The target is a toxin from Pseudomonadota.

Target sequence: MKRIRLTPRALQDLDDIADYSLVAWGERQTAQYLADFEKRFQWLAENALLGRSRDEVAPGYRSIRQGSHLIFYVTEGETVVVIGVPHMSRDIEAYFSE

Starting nanobody, numbered sequentially along the chain: QVQLQESGGGLVQPGGSLRLSCAASGSISEFDTMGWYRQTPGNQRELVATITQLGVAIYADSLKGRFTISRENAENTVYLQMNSLKPEDTAIYYCKYLEFEWDGSSREYWGQGTQVTVSS

Predicted structure:
């Protein structure tokens, strides 16, 4: 089982998701949505090769959907590095140009 | 099956600071959120702040910037740093532990509360 590490950008994305979700859905639904992200990260620890290849973004990048968001990640040895968590409607090329 | 031990409350002057702590013990979940709520007489408990195991925090909008939540996962302990305290912050502060199961079910646990009083 691989370890999970989040980049500063991925953590900021989750903070932004939490802030938005609190306003839109309230605290209980936000807590559940964040827990579902954490469950998905644990799933990736054992299933990192099952994500969609995103080599068009950068070599080795993969993504998987969670809720209304995409989790972008890469594998570095025994660690899955979560690179970012953009909303699925976001222009991916623009997101990674920032 | 989760016990919560709160500490750090007390009496403080306006403009002062306090740091609350809450340690969770017992059957600790793989997926949980810890946080703080507060209650004044005659009112419902209201959110102050929560934080996940990964450090994702949310705050009541009016408290953002004055209060900071943090967490030590190795000790299952959450902290609330309260700065620039105002008389309106006077309340009983309750620690909350919210755990999630893989099936989507959840369970919450509450501490006994700790009094914070802000007055001259």
């Amino acid at each position: 089982m691989k370890r999970i590490r989040l980049t500063p950008r991925a953590l900021q994305d989750l903070d932004d998701i939490a802030d938005y979700s609190l306003v839109a859905w309230g605290e209980r639904q936000t807590a559940q949505y964040l827990a579902d992200f954490e469950k998905r990260f644990q799933w990736l620890a054992e299933n990192a090769l099952l994500g969609r290849s995103r080599d068009e973004v950068a070599p080795g990048y993969r993504s998987i959907r969670q809720g209304s968001h995409l989790i972008f990640y890469v594998t570095e040895g025994e660690t899955v590095v979560v690179i970012g968590v953009p909303h699925m409607s976001r222009d991916i090329e623009a997101y990674f140009s920032e | 099956q989760v016990q919560l031990q709160e500490s750090g409350g007390g009496l403080v002057q306006p403009g002062g600071s306090l740091r609350l702590s809450c340690a969770a013990s017992g059957s600790i979940s793989e997926f949980d959120t810890m946080g703080w709520y507060r209650q004044t007489p005659g009112n419902q408990r209201e959110l102050v702040a929560t934080i996940t195991q990964l450090g994702v925090a949310i705050y009541a909008d009016s408290l953002k910037g004055r209060f900071t939540i943090s967490r030590e996962n190795a000790e299952n302990t959450v902290y609330l740093q309260m700065n620039s305290l105002k008389p309106e912050d006077t309340a009983i502060y309750y620690c909350k532990y919210l755990e999630f199961e893989w099936d989507g079910s959840s369970r919450e646990y509450w501490g006994q509360g700790t009094q914070v009083t802000v007055s001259s």

Every structure and outcome described here comes from computational prediction, and none has been measured in an experiment.

## Round 1: V56->Y

What happens to binding if the binder takes the mutation V56->Y? Predicted binding decreases sharply. In the parent, meaning the best design so far, V56 of CDR2 rests against the target's L14 and L34. The variant cannot be placed reliably on the target, perhaps because tyrosine is too bulky for this hydrophobic patch. Valine stays.

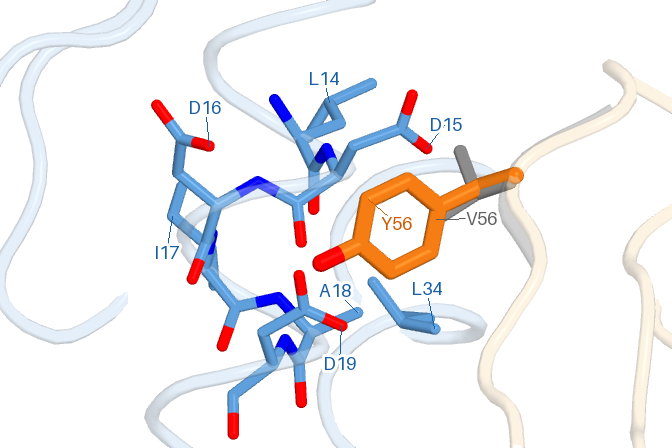
V56->Y laid onto the parent's pose, with the old side chain gray, the new one orange and target residues, including L14, A18 and L34, blue. Only one of the repeated predictions is pictured each time, with dashes for its possible hydrogen bonds; only those that persist from model to model count as bonds in the text.

## Round 2: V56->S

What is V56->S likely to do to binding? It is predicted to diminish it greatly, and again no dependable complex emerges. Serine is small and polar, so it probably cannot cover the target's L14 and L34 as valine does. The parent stands.

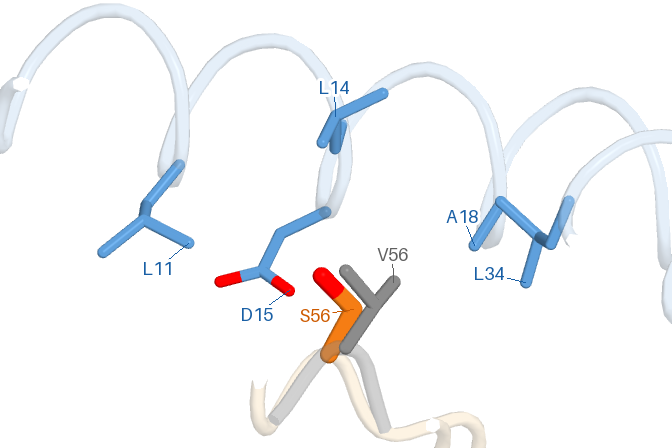
V56->S laid onto the parent's pose, near target L11, L14 and L34.

## Round 3: F31->M

Is F31->M deleterious to binding? Yes, severely so in the prediction, and it is discarded. The binder's F31, in CDR1, lies against target E38, K39 and Q42, whose side chains offer nonpolar stems beneath polar tips. Methionine may be too flexible to settle there, though the variant's placement is too uncertain to tell.

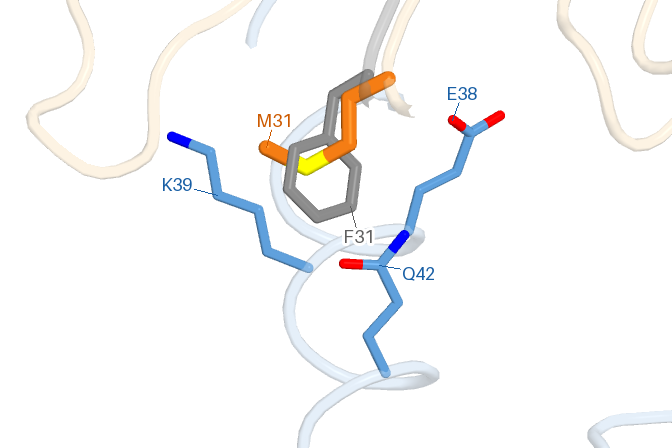
F31->M beside target E38, K39 and Q42.

## Round 4: F100->D

Is F100->D expected to enhance or reduce affinity? It is expected to reduce it greatly. In the parent, F100 of CDR3 covers A31, Q32 and A35 on a target helix. The variant has no trustworthy bound structure, but a short, charged aspartate seems a poor partner for a surface built largely of alanines. Phenylalanine remains.

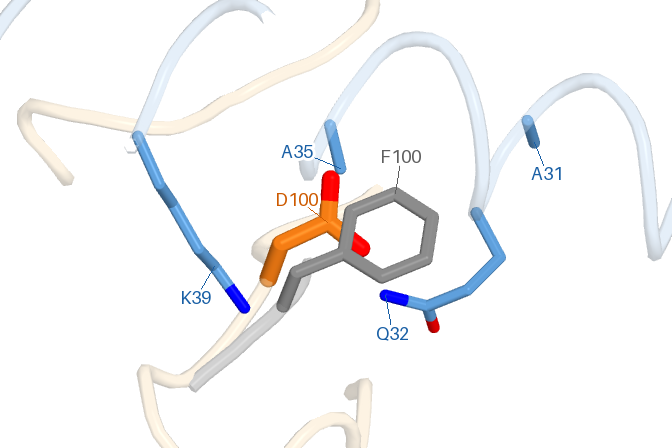
F100->D beside target A31, Q32, A35 and K39.

## Round 5: G104->A

Suppose G104->A enters the binder: what happens to binding? It is predicted to weaken, so glycine stays. Either residue at this CDR3 position only grazes target Q32 and K39. Elsewhere, binder K96 comes close to target R28, and repulsion between these positive charges may contribute.

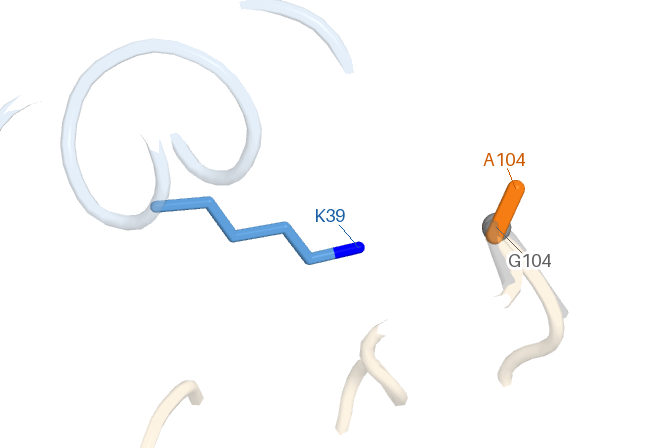
G104->A beside target K39.

## Round 6: F100->Y

How would a binder differing from the parent only by F100->Y compare in affinity? Its computed affinity is far lower, and it is set aside. Tyrosine still covers target A31, Q32 and A35, and adds a hydrogen bond to the backbone of Q32. Meanwhile, binder T52 settles against target E38, and binder L54 loses target L6. The hydroxyl may cost more to accommodate than its bond repays, but the contacts do not clearly explain so large a drop.

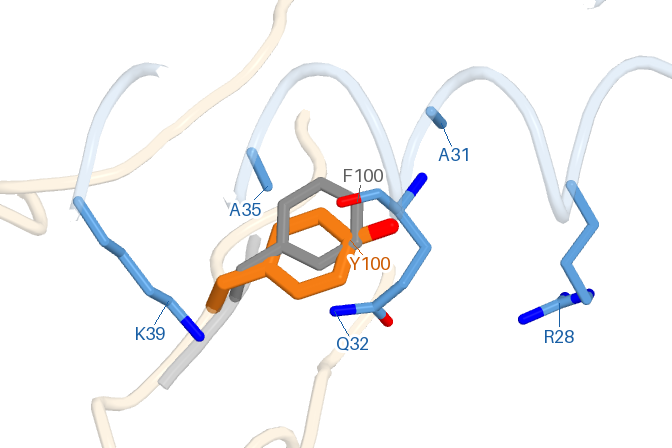
F100->Y among target R28, A31, Q32 and A35.

## Round 7: G55->D

If G55->D is introduced, what happens to binding? Modelled binding decreases, and the parent is retained. This CDR2 position hardly reaches target D15 before or after. Placing one aspartate near another may be unfavorable, as may taking away glycine's backbone freedom. Binder K96 also approaches the like-charged target R28.

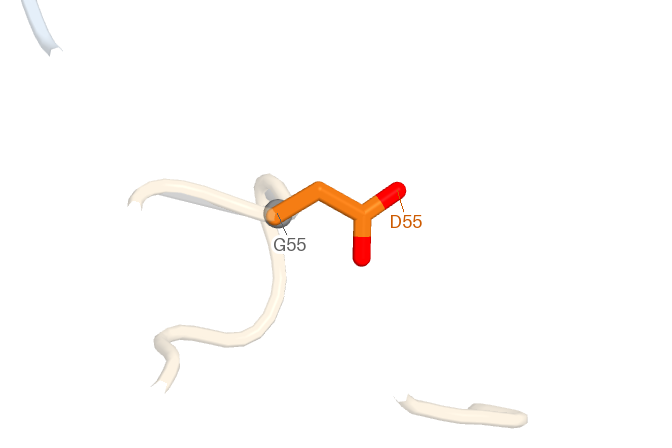
G55->D, with no target residue near enough to be drawn.

## Round 8: V56->D

What is the likely effect of V56->D? It greatly diminishes predicted binding and leaves no reliable bound arrangement. Aspartate is close to valine in size but would put a charge against target L14 and L34. Together with tyrosine and serine, it suggests that this site needs a side chain both compact and nonpolar. V56 is kept.

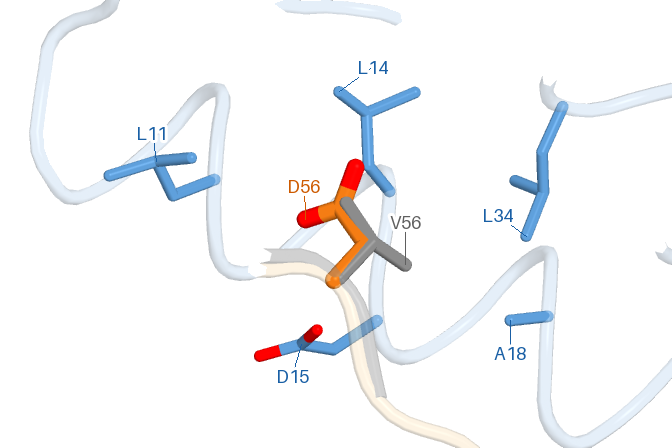
V56->D laid onto the parent's pose, near target L14, D15 and L34.

## Round 9: L54->Q

Does L54->Q harm binding? Yes, the predicted harm is large, so leucine stays. The parent's L54, in CDR2, nestles among target L6, E38 and F41, while the variant has no well-defined position on the target. Glutamine's polar amide probably suits the target's leucine and phenylalanine poorly, since neither side chain can replace its hydrogen bonds to water.

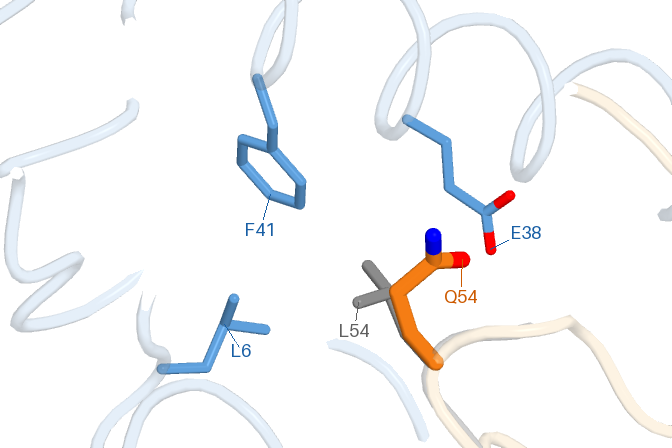
L54->Q laid onto the parent's pose, near target L6, E38 and F41.

## Round 10: E108->I

Should E108->I be expected to raise or lower affinity? It is expected to lower it. The binder's E108, in CDR3, forms a salt bridge with target R28, which isoleucine merely brushes. Binder K96 gains a salt bridge with target E27, while binder Y37 stops packing against that residue. The new charge pair apparently fails to cover the losses, and glutamate is retained.

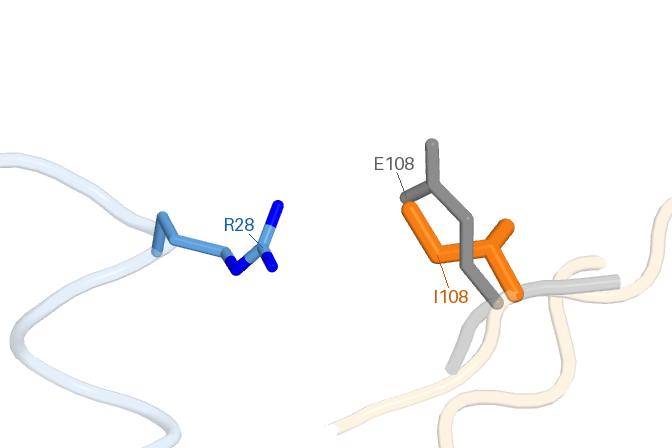
E108->I beside target R28.

## Round 11: F31->I

Suppose the binder carries F31->I: how does binding respond? It is predicted to improve, and the variant becomes the parent. Isoleucine keeps the contacts with target E38, K39 and Q42 and also reaches A35. Since methionine is hydrophobic too, shape is the likely difference: a compact, branched side chain may sit more snugly on this helix.

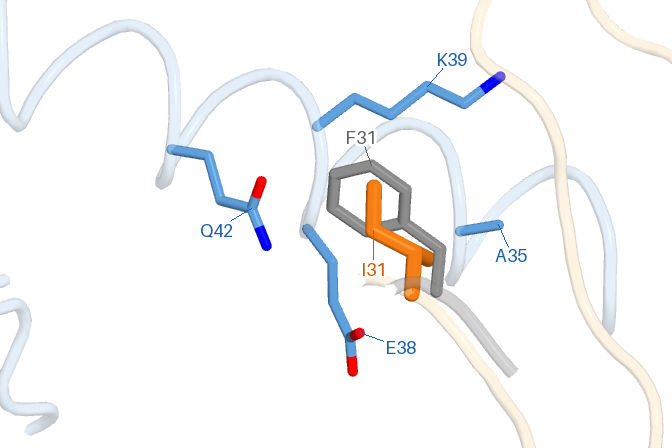
F31->I beside target A35, E38, K39 and Q42.

## Round 12: I31->Y

Imagine the new parent altered only by I31->Y: how does its affinity compare? Predicted affinity is much lower. Isoleucine's fit against target A35, E38, K39 and Q42 gives way to a complex too uncertain to interpret. Phenylalanine is accommodated here in the starting design, so tyrosine's extra length and polarity may be the trouble. I31 stays.

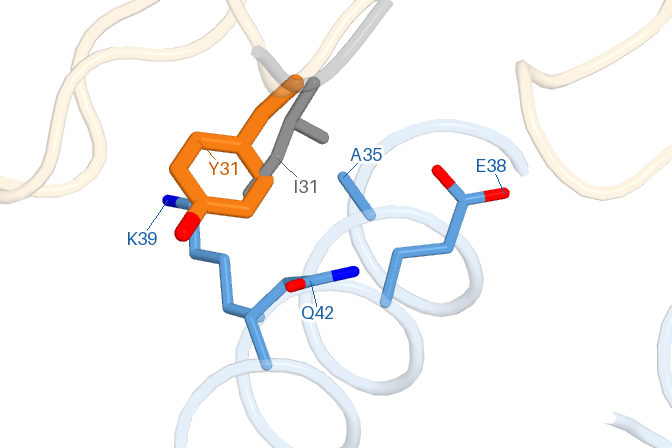
I31->Y beside target A35, E38, K39 and Q42.

## Round 13: A57->T

What happens to binding with A57->T? Computed binding increases, and the mutation is carried forward. Both residues at this CDR2 position hydrogen-bond to target D15 through their backbone. The gain appears nearby, where the backbone of binder L54 now bonds to target E38. Threonine may therefore act indirectly, with its branched side chain steadying the shape of CDR2.

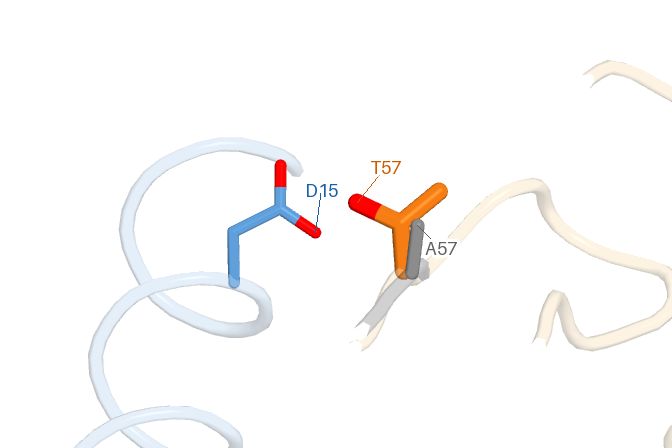
A57->T beside target D15.

## Round 14: Q53->V

What is Q53->V likely to do to binding? Likely nothing, according to the prediction, so the parent keeps glutamine. Either side chain at this CDR2 position only skims target E38. The backbone bond from binder L54 to target E38 disappears without evident cost, a reason not to credit that bond alone for the previous gain.

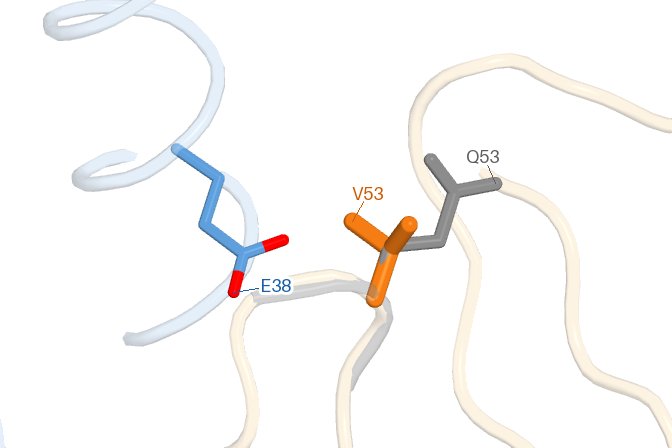
Q53->V beside target E38.

## Round 15: G104->Y

Is G104->Y detrimental to binding? Yes, it is predicted to be strongly detrimental and is dropped. Like glycine, tyrosine makes only glancing contact with target Q32 and K39, and it also skims D36. Binder T52 gains packing against target E38, while binder L54 loses its backbone bond there. The large ring may disturb CDR3, although these modest contact changes leave the size of the loss unexplained.

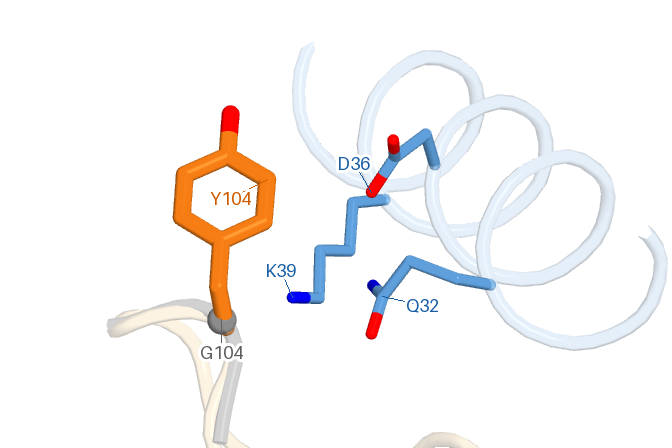
G104->Y near target Q32, D36 and K39.

## Round 16: T33->I

Is T33->I expected to be affinity-enhancing or affinity-reducing? It is expected to be enhancing, and it joins the parent. The binder's T33, in CDR1, has no consistent contact with the target, whereas isoleucine reaches target A31. A somewhat longer, wholly nonpolar side chain plausibly fills unused space over the alanine's methyl group.

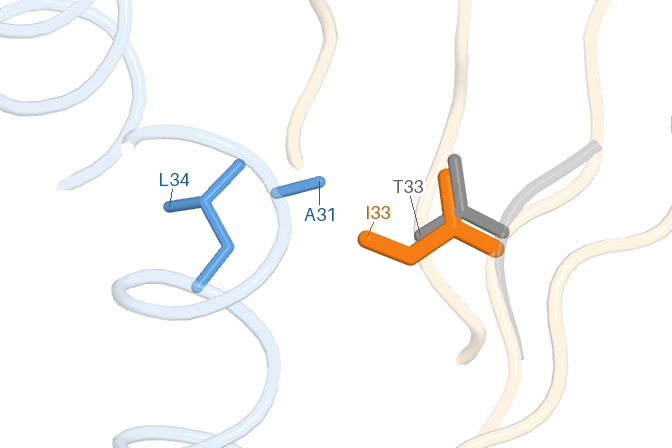
T33->I beside target A31 and L34.

## Round 17: G104->S

Suppose G104->S is introduced: what becomes of binding? The prediction shows little change, and glycine is kept. Serine likewise stays at the fringe of target Q32 and K39. Target Q42 gains a backbone hydrogen bond from binder E30 and regains a contact with binder I31 that the current parent lacks, with no net benefit. Glycine thus seems replaceable in this parent, though the contacts do not settle why alanine fares worse in the earlier one.

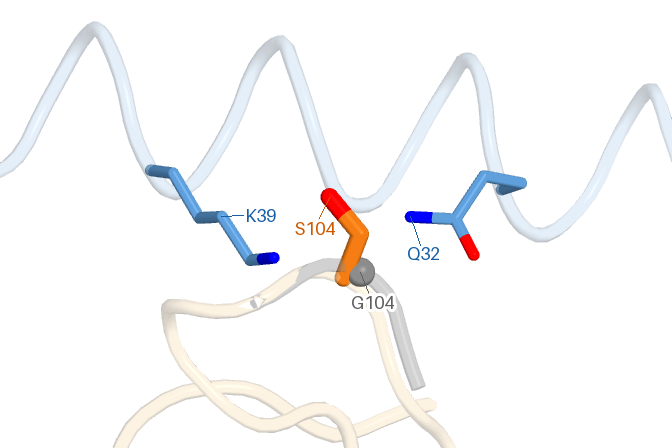
G104->S near target Q32 and K39.

## Round 18: G55->V

Picture the parent with only G55->V added: how does affinity compare? Modelled affinity is lower, so the parent stands. Valine, like glycine, scarcely meets target L11 and D15. Binder E30 and I31 pick up contacts with target Q42, but binder L54 loses target L6. With both aspartate and valine disfavored, the loop probably benefits from glycine's small size or flexibility.

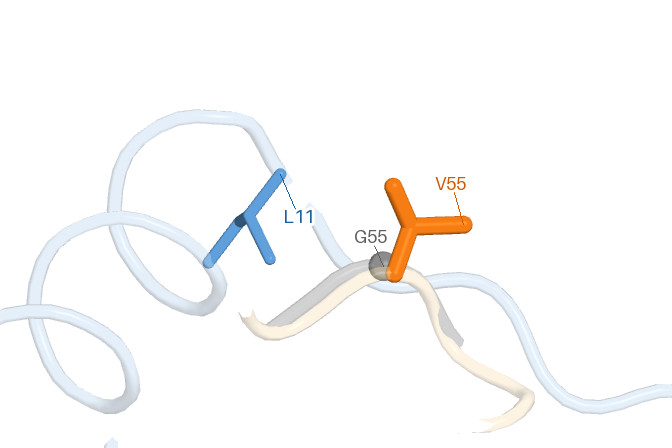
G55->V near target L11.

## Round 19: T57->Y

What happens to binding once T57->Y is made? Predicted binding decreases steeply, and threonine stays. Tyrosine preserves the backbone bond to target D15 and also leans against that residue. Binder L47 gains contact with target L22, and binder I58 with target T30. These additions do not explain the loss, and they show that more contacts need not mean a better design.

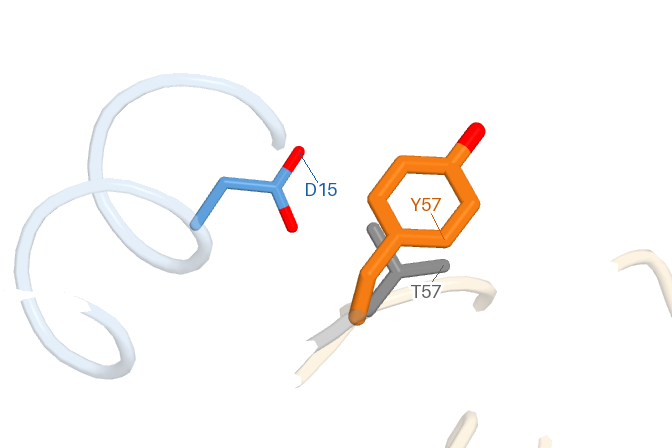
T57->Y beside target D15.

## What the target wants

The best design carries F31->I/T33->I/A57->T and is predicted to bind far better than the starting nanobody, with a confidently modelled interface.

Its sequence: QVQLQESGGGLVQPGGSLRLSCAASGSISEIDIMGWYRQTPGNQRELVATITQLGVTIYADSLKGRFTISRENAENTVYLQMNSLKPEDTAIYYCKYLEFEWDGSSREYWGQGTQVTVSS

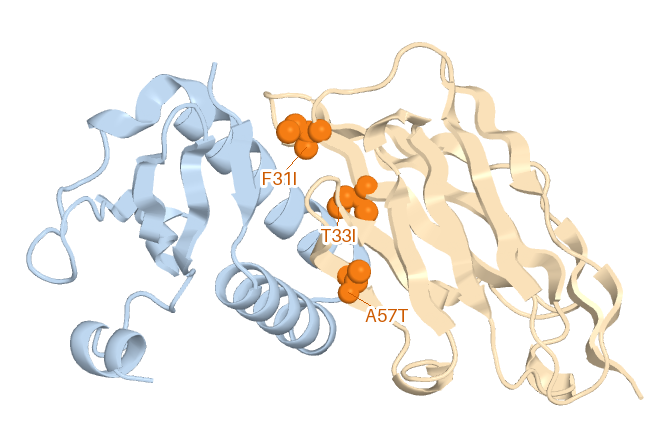
The whole final complex, with the target pale blue, the binder pale orange and the side chains that differ from the start as orange spheres.

The predictions favor closely fitted nonpolar side chains, mostly against the target's helices. In CDR1, that means isoleucine at 31 against target A35, E38 and K39, and at 33 over target A31. In CDR2, it means leucine at 54 among target L6, E38 and F41, and valine at 56 on target L14 and L34, with glycine between them and threonine at 57. In CDR3, phenylalanine at 100 is preferred over target A31, Q32 and A35.

Polar contacts surround this packing: binder Y37, T52, K64 and the backbone of T57 pair with target E27, E38, D19 and D15, respectively. Binder I58 also lies on target A18 and L34, and binder E101 and W102 meet target K39. Of these positions only 57 is varied, so the preferences of the others remain open. Glutamate is favored over isoleucine at binder position 108, although its salt bridge is not among the final design's contacts.

The predictions argue against polar or charged replacements at binder positions 54, 56 and 100, methionine at 31, and aspartate or valine at 55. They also disfavor tyrosine everywhere it is tried, at 31, 56, 57, 100 and 104, even where it adds contacts. The gains come from modest, branched side chains at 31, 33 and 57 that leave the hydrophobic center of the interface intact.